The target was the T6SS transcription factor RovC-like DNA binding domain-containing protein from Mesorhizobium.

Target sequence: MEDRLLQPAVVDEVPWAESLTAYDNEHFRIYLRLIDACADNAGEEEMAQAILGIDPAQEPARARKAVRSHLARAHWLVTSGYKELFSLKKTKRRRLL

Starting antibody Fv, numbered sequentially along each chain: VH: EVHLVESGGALVKPGGSLKLSCAASGFNIEEGRLSWVRQTPDKRLEWVATIIDVLELIYYPDSVKGQFTISRDNAKNTLYLQMSSLKSEDTAMYYCSIEDENNDVYWGQGTSVTVSS VL: DVLMTQTPLSLPVSLGDQASISCKSSQSLSHPHGPDQLEWYLQKPGQSPKLLVYKASNRASGVPDRFSGSGSGTDFTLKISRVEAEDLGTYYCFQLSHPPDAFGGGTKLEIK

This is the structural model for those sequences.
Amino acid sequence: MEDRLLQPAVVDEVPWAESLTAYDNEHFRIYLRLIDACADNAGEEEMAQAILGIDPAQEPARARKAVRSHLARAHWLVTSGYKELFSLKKTKRRRLL
Amino acid sequence: EVHLVESGGALVKPGGSLKLSCAASGFNIEEGRLSWVRQTPDKRLEWVATIIDVLELIYYPDSVKGQFTISRDNAKNTLYLQMSSLKSEDTAMYYCSIEDENNDVYWGQGTSVTVSS
Amino acid sequence: DVLMTQTPLSLPVSLGDQASISCKSSQSLSHPHGPDQLEWYLQKPGQSPKLLVYKASNRASGVPDRFSGSGSGTDFTLKISRVEAEDLGTYYCFQLSHPPDAFGGGTKLEIK
Repeated sequence: MEDRLLQPAVVDEVPWAESLTAYDNEHFRIYLRLIDACADNAGEEEMAQAILGIDPAQEPARARKAVRSHLARAHWLVTSGYKELFSLKKTKRRRLL
Repeated sequence: EVHLVESGGALVKPGGSLKLSCAASGFNIEEGRLSWVRQTPDKRLEWVATIIDVLELIYYPDSVKGQFTISRDNAKNTLYLQMSSLKSEDTAMYYCSIEDENNDVYWGQGTSVTVSS
Repeated sequence: DVLMTQTPLSLPVSLGDQASISCKSSQSLSHPHGPDQLEWYLQKPGQSPKLLVYKASNRASGVPDRFSGSGSGTDFTLKISRVEAEDLGTYYCFQLSHPPDAFGGGTKLEIK
């Protein structure tokens, strides 16, 4: 059994919050791979299979839903979510000074 | 005040290499979204690389992937762009830009790269 | 890739006129839970670009309130309510909703 050395299981809809979630912490690498794949102009089916481990031929609706949900979250991370970590850390440091 | 200074631009022959630098002051480059953007002679702007250090994320468009490498030296507060196998279409003014956590964006004045026989 | 198309390519105005610049994307920039990541930049002659608007409609720090961004999805507009001499230059839209990140081709705002 080698599934612990593979990627974690994915849901069809990423839990959404305005801050990082437990799901996010477990799927960080998946988000970063999705951003890189988008920058390389990868298609949704390619990302579903190669990154999420969902066969688009067998589960086309699930593949589409999961890719779009995870991409939306990954995009939030690289445009907004990362700032939350710096902003929170920087604001706390400034208050103590 | 945030200040960015690019350097390292030069005239090079096709196939050549250059390493561009962007020295930052007034801002800690570990705390931002850092990019290189080029402006070609026809005034079009093209994004060419991004690094977000806190995420350990680096990404490029297809047009320069495998050709350009973004990196940084946090101790020198300096961003780099290593360019190889340069072609005439890489001729441009190269800018670094930084977006901070407050949605403010800063640009340097650019460094000129010309690739010509 | 997302293609960003700006119109017009050149916009001649008189000082005090209202100006309107269009930016259209080949794919929707919308996400279910967040703002459209569409930015507007002004590049004055001899200078580097400067951010005017982020997230489609938020003015950047220090930008006068005569500038306003609007739109969503595929259609975005930058308006200048009363053009001043310092507003002349080339305007670019920029999308970062969908890598690879991409600029529009530019709109030159110039005096009639």

All structures and outcomes below were computed, and none was confirmed by experiment.

## Variant 1: Amides to charges

Replacing heavy-chain asparagine 103 with arginine and light-chain glutamine 37 with glutamate left predicted binding about the same. Heavy-chain Asn103 had hydrogen-bonded to target Lys83, whereas arginine set a like charge beside it. Light-chain Glu37 still lay against target Thr79 but lost the hydrogen bond. Neither bond appeared essential, and the starting sequence remained the working design.

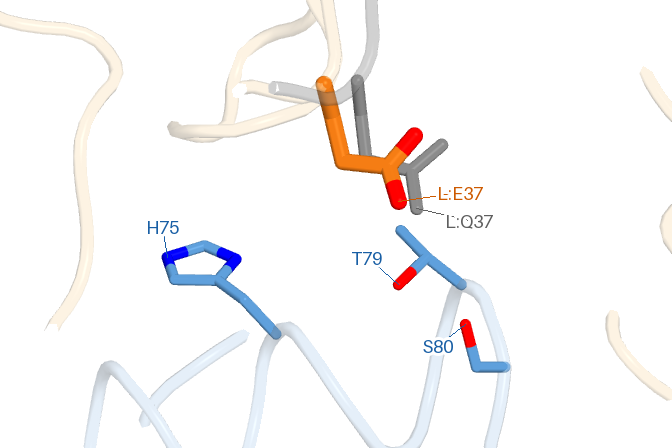
Light-chain glutamine 37 (gray) to glutamate (orange), with target His75, Thr79 and Ser80 (blue). Each close-up shows one of several predicted models, with close polar atoms joined by dashes; some don't hold up in repeat predictions, and the text doesn't count them.

## Variant 2: Three nonpolar side chains

Heavy-chain leucine 55 to tryptophan, with light-chain histidine 33 to methionine and proline 100 to alanine, scored far below the working design. The tryptophan kept leucine's contacts with target Leu77, Val78 and Tyr82 and added Phe28 and Leu85. The methionine stayed on target Trp16, while the alanine largely withdrew from target Ala39. An oversized ring or the loss of proline's rigidity may have been responsible.

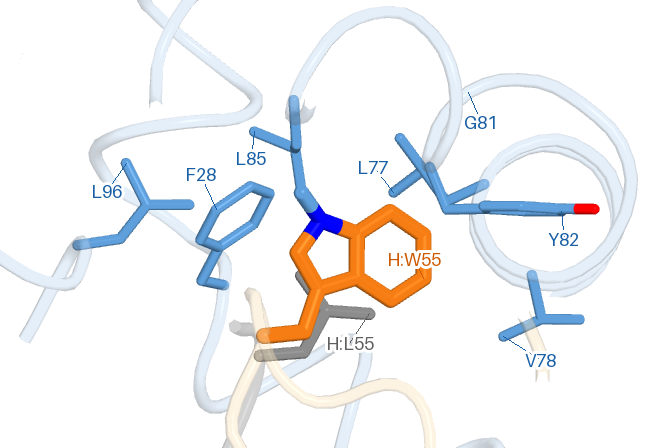
Heavy-chain leucine 55 to tryptophan, among target Phe28, Leu77, Val78, Tyr82 and Leu85.

## Variant 3: Basic residues in CDR-H2

Heavy-chain isoleucine 52 to lysine and tyrosine 59 to arginine were together predicted to weaken binding greatly. The isoleucine had rested on target Val78 and Tyr82, and the tyrosine on target Ile35. The variant could not be placed reliably, plausibly because charged groups are costly to bury against such a nonpolar surface.

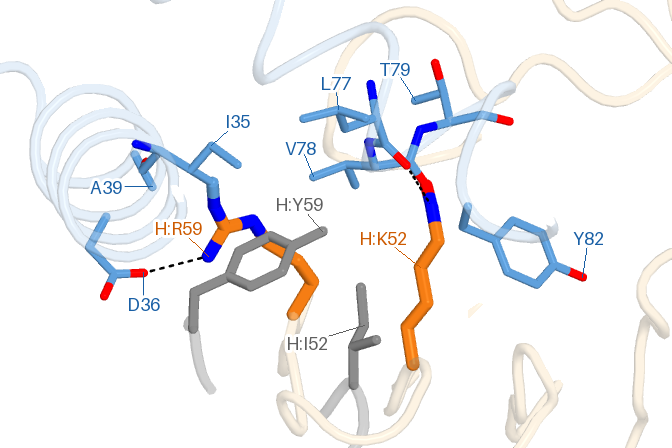
Heavy-chain isoleucine 52 to lysine and tyrosine 59 to arginine, with target Ile35, Val78 and Tyr82.

## Variant 4: Two light-chain loops

Light-chain histidine 33 to arginine, glutamine 37 to threonine and histidine 98 to valine scored level with the working design. The arginine stayed against target Trp16 and formed a salt bridge with target Glu13. The threonine touched target Thr79 without glutamine's hydrogen bond, and the valine, like its predecessor, was peripheral. The new salt bridge brought no evident net gain.

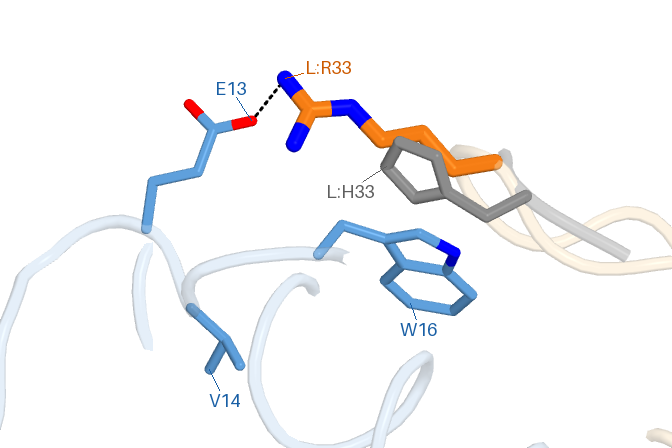
Light-chain histidine 33 to arginine, near target Glu13 and Trp16.

## Variant 5: The third loop of each chain

Predicted binding hardly moved with heavy-chain glutamate 101 to valine and light-chain leucine 96 to serine. The valine gave up a salt bridge to target Lys90, kept contact with Lys83 and reached Phe86. The smaller serine only grazed target Thr79, where leucine had packed. Either the lost contacts mattered little or the new ones offset them.

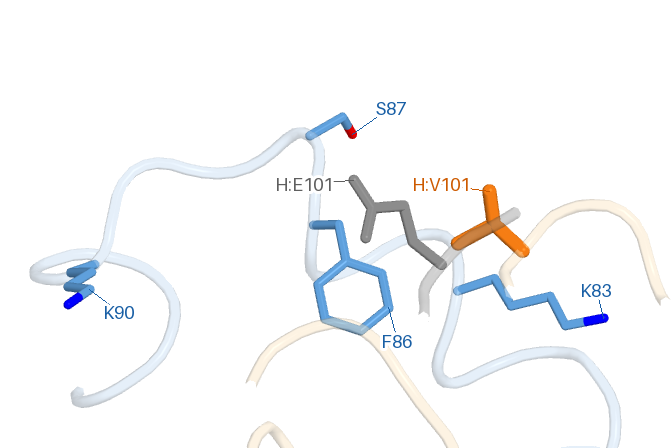
Heavy-chain glutamate 101 to valine, near target Lys83, Phe86 and Lys90.

## Variant 6: One ring for another

On its own, light-chain histidine 33 to tyrosine made no appreciable difference to predicted binding. Both rings lay against target Trp16, and the tyrosine added a hydrogen bond to target Glu13. As in variant 4, reaching this glutamate seemed to be worth little, perhaps because water satisfied it equally well.

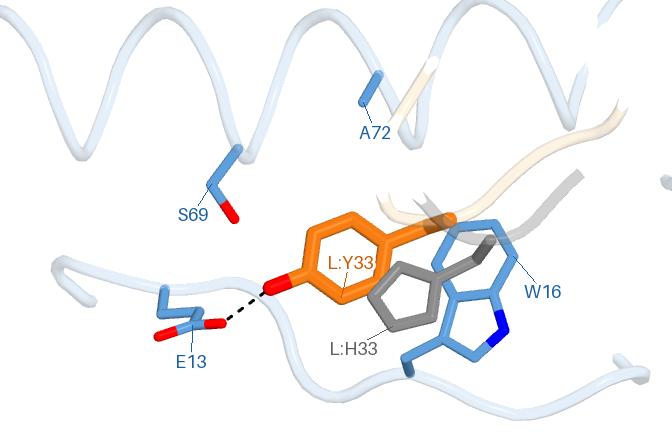
Light-chain histidine 33 to tyrosine, beside target Glu13 and Trp16.

## Variant 7: A glycine in CDR-H1

Heavy-chain glycine 32 to serine scored on a par with the working design. Both residues only brushed target Tyr82 and Phe86, so the position apparently had room for a small side chain but offered it little to do.

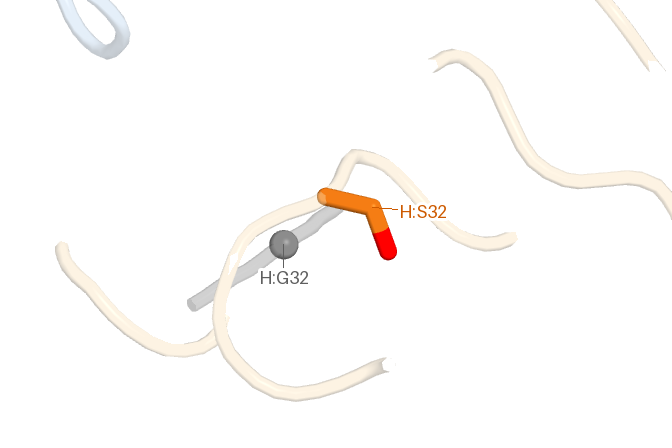
Heavy-chain glycine 32 to serine, with no target residue near enough to be drawn.

## Variant 8: Two aspartates

A large weakening of binding was predicted for heavy-chain arginine 33 to aspartate with asparagine 103 to aspartate. The arginine had lain against target Tyr82, and the asparagine had bonded to target Lys83. No dependable model of the new complex emerged. Since heavy-chain position 103 had tolerated arginine, suspicion fell on the loss of Arg33, although that replacement was not tested alone.

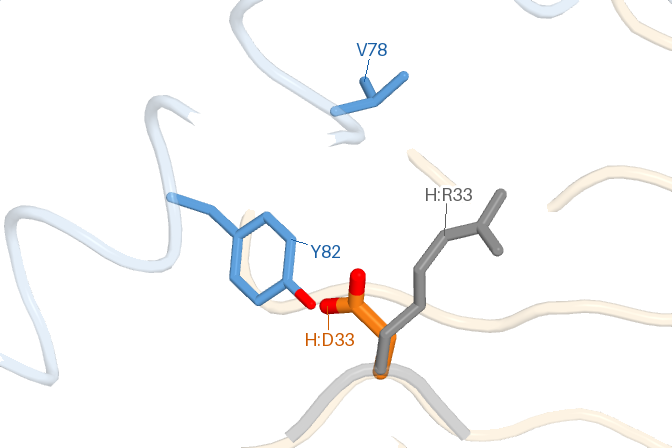
Heavy-chain arginine 33 to aspartate, overlaid on the working design's pose, with target Val78 and Tyr82.

## Variant 9: CDR-H3 and CDR-L1

Heavy-chain glutamate 101 to valine, joined by light-chain histidine 33 to tyrosine and glycine 34 to arginine, left predicted binding essentially unchanged. The valine again traded target Lys90 for Phe86, and the tyrosine stayed on target Trp16. The arginine reached target Trp16 and Trp76, where glycine had made no lasting contact. Light-chain His31 meanwhile left target His75, possibly cancelling any benefit.

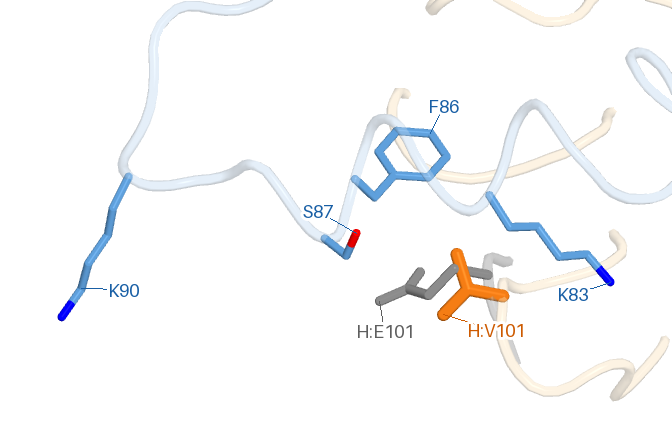
Heavy-chain glutamate 101 to valine, with target Lys83, Phe86, Ser87 and Lys90.

## Variant 10: A proline in CDR-L3

Light-chain proline 99 to methionine scored below the working design. The proline had nestled among target Ile35, Cys38, Ala39 and His75, while methionine held only Ile35 and Ala39. The compact ring probably fitted between these helices, and shaped its own loop, better than a flexible chain could.

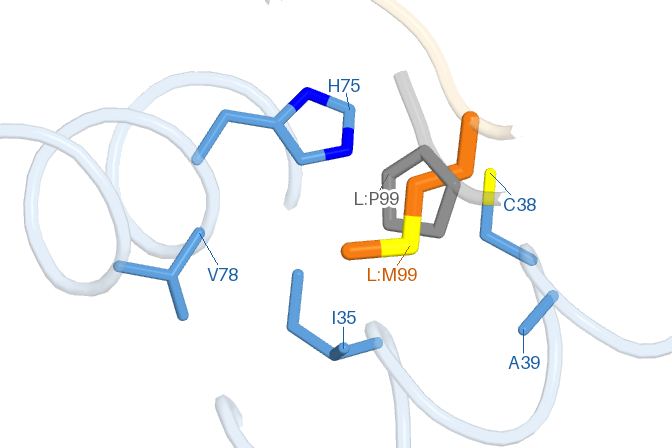
Light-chain proline 99 to methionine, among target Ile35, Cys38, Ala39 and His75.

## Variant 11: Hydrophobic residues in three loops

Heavy-chain leucine 55 to valine and glutamate 99 to methionine, with light-chain proline 32 to phenylalanine, were predicted to weaken binding. The shorter valine kept target Tyr82 but no longer reached Leu77 or Val78. The methionine forfeited a salt bridge to target Lys83, and the phenylalanine lost proline's contact with target Ala72. Any of these losses could have contributed.

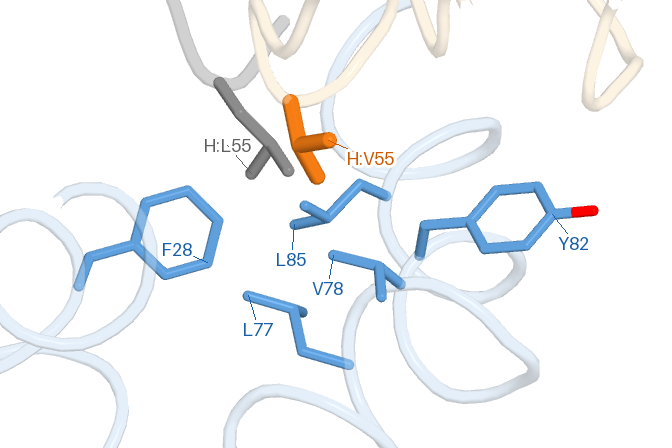
Heavy-chain leucine 55 to valine, with target Leu77, Val78 and Tyr82.

## Variant 12: A charge reversal

Heavy-chain glutamate 31 to arginine scored above the working design and was carried forward. Both side chains lay against target Phe86, but the glutamate's salt bridges to target Lys90 and Arg93 disappeared, so the local contacts did not explain the gain. Elsewhere, heavy-chain Leu55 reached target Leu32 and heavy-chain Glu56 reached target Leu97, suggesting that CDR-H2 had settled more snugly.

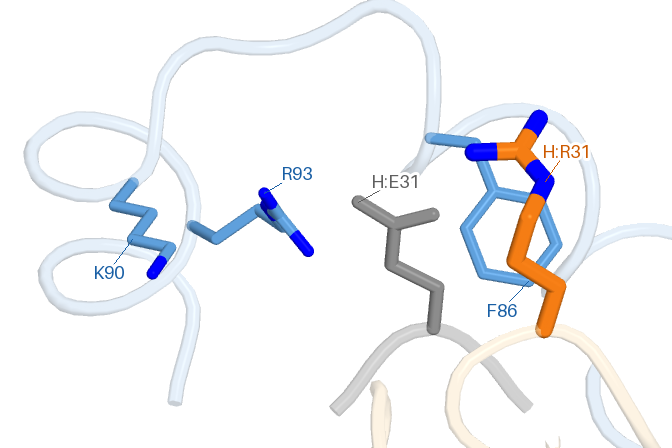
Heavy-chain glutamate 31 to arginine, near target Phe86, Lys90 and Arg93.

## Variant 13: Two positions in CDR-L1

Light-chain glycine 34 to glutamine and glutamine 37 to phenylalanine were predicted to strengthen binding, and both entered the working design. Unlike glycine, light-chain Gln34 lay against target Trp16 and Trp76 and hydrogen-bonded to His75 and the backbone of Ala72 and Trp76. Light-chain Phe37 kept contact with target His75 and Thr79, without the bond to Thr79. The new amide's bonds offered a plausible explanation, but the two replacements were not separated.

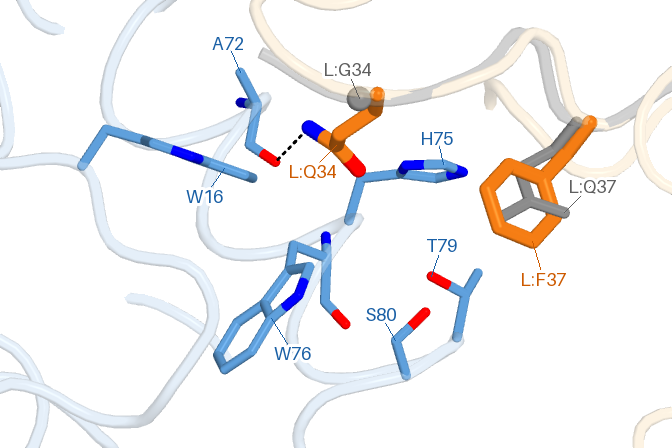
Light-chain glycine 34 to glutamine and glutamine 37 to phenylalanine, with target Trp16, Ala72, His75, Trp76 and Thr79.

## Variant 14: Different aliphatic shapes

Heavy-chain leucine 55 to methionine and glutamate 101 to isoleucine, with light-chain proline 99 to leucine, scored below the working design. The methionine lost target Leu32, although the isoleucine added packing with target Lys83 and the new leucine with target Ile35. Light-chain Gln34 also lost its bond to the backbone of target Trp76. Given variant 10, removing the proline was one likely cost.

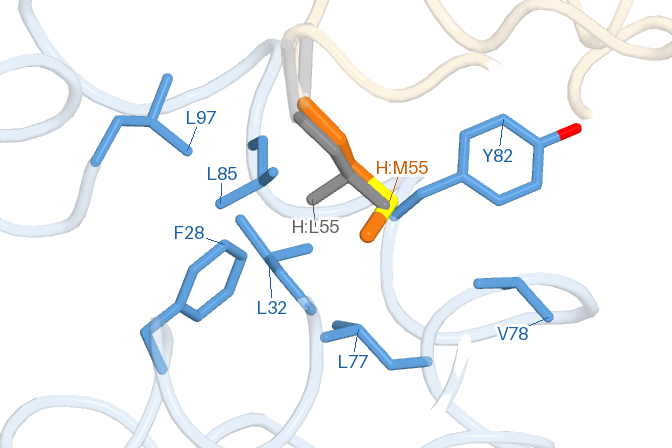
Heavy-chain leucine 55 to methionine, among target Phe28, Leu32, Leu77, Val78 and Tyr82.

## Variant 15: Two smaller residues and an acid

The combination of heavy-chain arginine 31 to glycine, heavy-chain leucine 55 to valine and light-chain serine 97 to glutamate was predicted to weaken binding sharply. The glycine scarcely reached target Phe86, and the valine lost target Phe28, Leu32 and Val78. The glutamate gained packing and a backbone hydrogen bond with target His75, apparently too little to repay the lost nonpolar contact.

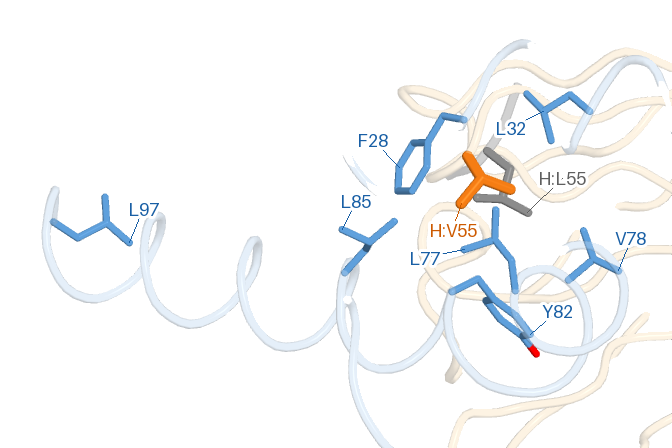
Heavy-chain leucine 55 to valine, with target Phe28, Leu32, Leu77, Val78 and Tyr82.

## Variant 16: The interface margins

With heavy-chain asparagine 103 to glutamate, light-chain histidine 33 to asparagine and light-chain aspartate 101 to tyrosine, the variant scored above the working design and succeeded it. The glutamate barely reached target Lys83, the new asparagine stayed on target Trp16, and the tyrosine skimmed target Val78, where aspartate had lacked a stable contact. Light-chain Pro100 gained contact with target Asn41. These small shifts did not clearly account for the gain.

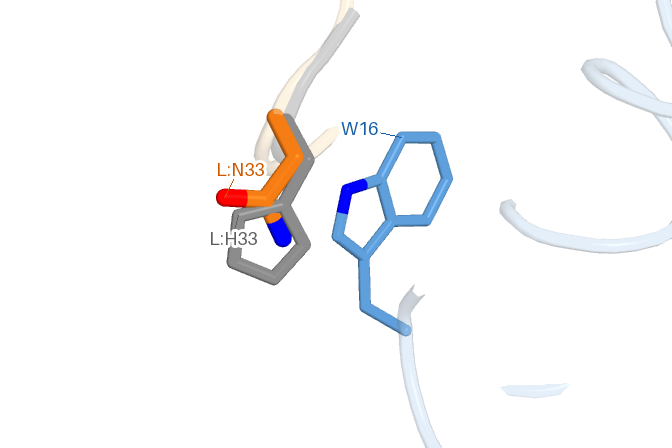
Light-chain histidine 33 to asparagine, beside target Trp16.

## Variant 17: Two reversions

Returning heavy-chain arginine 31 to glutamate and light-chain glutamine 34 to glycine gave a variant that scored far below the working design. The glycine lost the packing with target Trp16 and Trp76 and the bonds to the target backbone. The glutamate still touched target Phe86, but heavy-chain Val54 and Glu56 parted from target Arg93 and Leu97. New salt bridges to target Lys83 did not compensate, and each reversion's share of the loss remained unresolved.

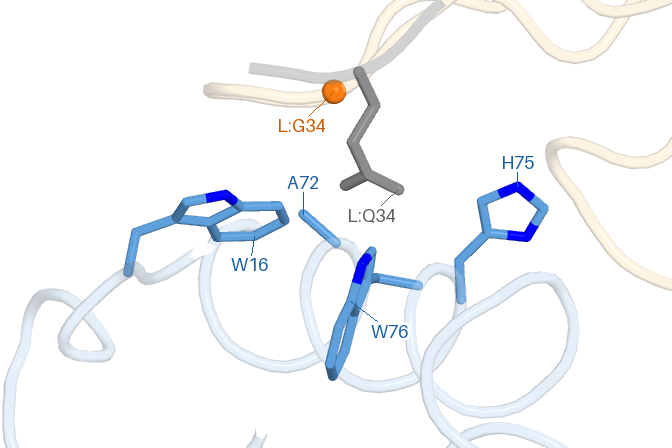
Light-chain glutamine 34 to glycine, with target Trp16, Ala72, His75 and Trp76.

## The final design

Variant 16 was the best overall and scored far above the starting design. It carried the replacements that gave heavy-chain Arg31 and Glu103 and light-chain Asn33, Gln34, Phe37 and Tyr101.

Final sequence: VH: EVHLVESGGALVKPGGSLKLSCAASGFNIERGRLSWVRQTPDKRLEWVATIIDVLELIYYPDSVKGQFTISRDNAKNTLYLQMSSLKSEDTAMYYCSIEDENEDVYWGQGTSVTVSS VL: DVLMTQTPLSLPVSLGDQASISCKSSQSLSHPNQPDFLEWYLQKPGQSPKLLVYKASNRASGVPDRFSGSGSGTDFTLKISRVEAEDLGTYYCFQLSHPPYAFGGGTKLEIK

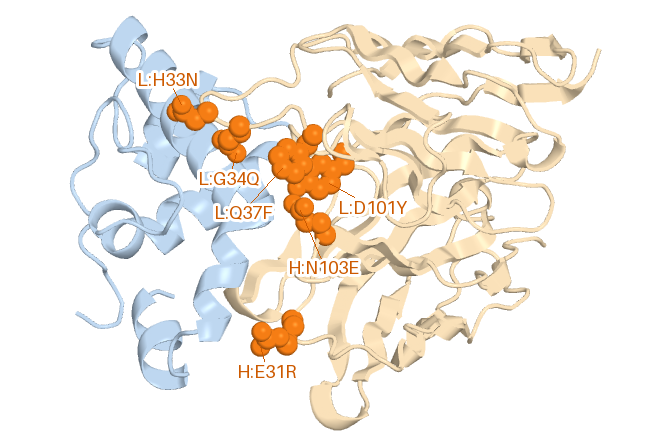
The final complex, with the target pale blue, the binder pale orange and side chains that differ from the start as orange spheres.

The predictions favored a fitted hydrophobic core, with heavy-chain Ile52, Val54 and Leu55 around target Tyr82, and heavy-chain Tyr59 and light-chain Pro99 on target Ile35 and Ala39. They preferred arginine to glutamate at heavy-chain position 31, beside target Phe86. They also favored light-chain Gln34, whose amide could bond to the target backbone near Trp76, paired with an aromatic Phe37. Light-chain position 33 accepted varied side chains against target Trp16.

The predictions argued against replacing light-chain Pro99 and, on evidence from combined replacements only, against altering heavy-chain Leu55, charging heavy-chain positions 52 and 59, or making heavy-chain Arg33 acidic. Salt bridges were a poor guide to predicted binding, and well-fitted packing appeared to count for more.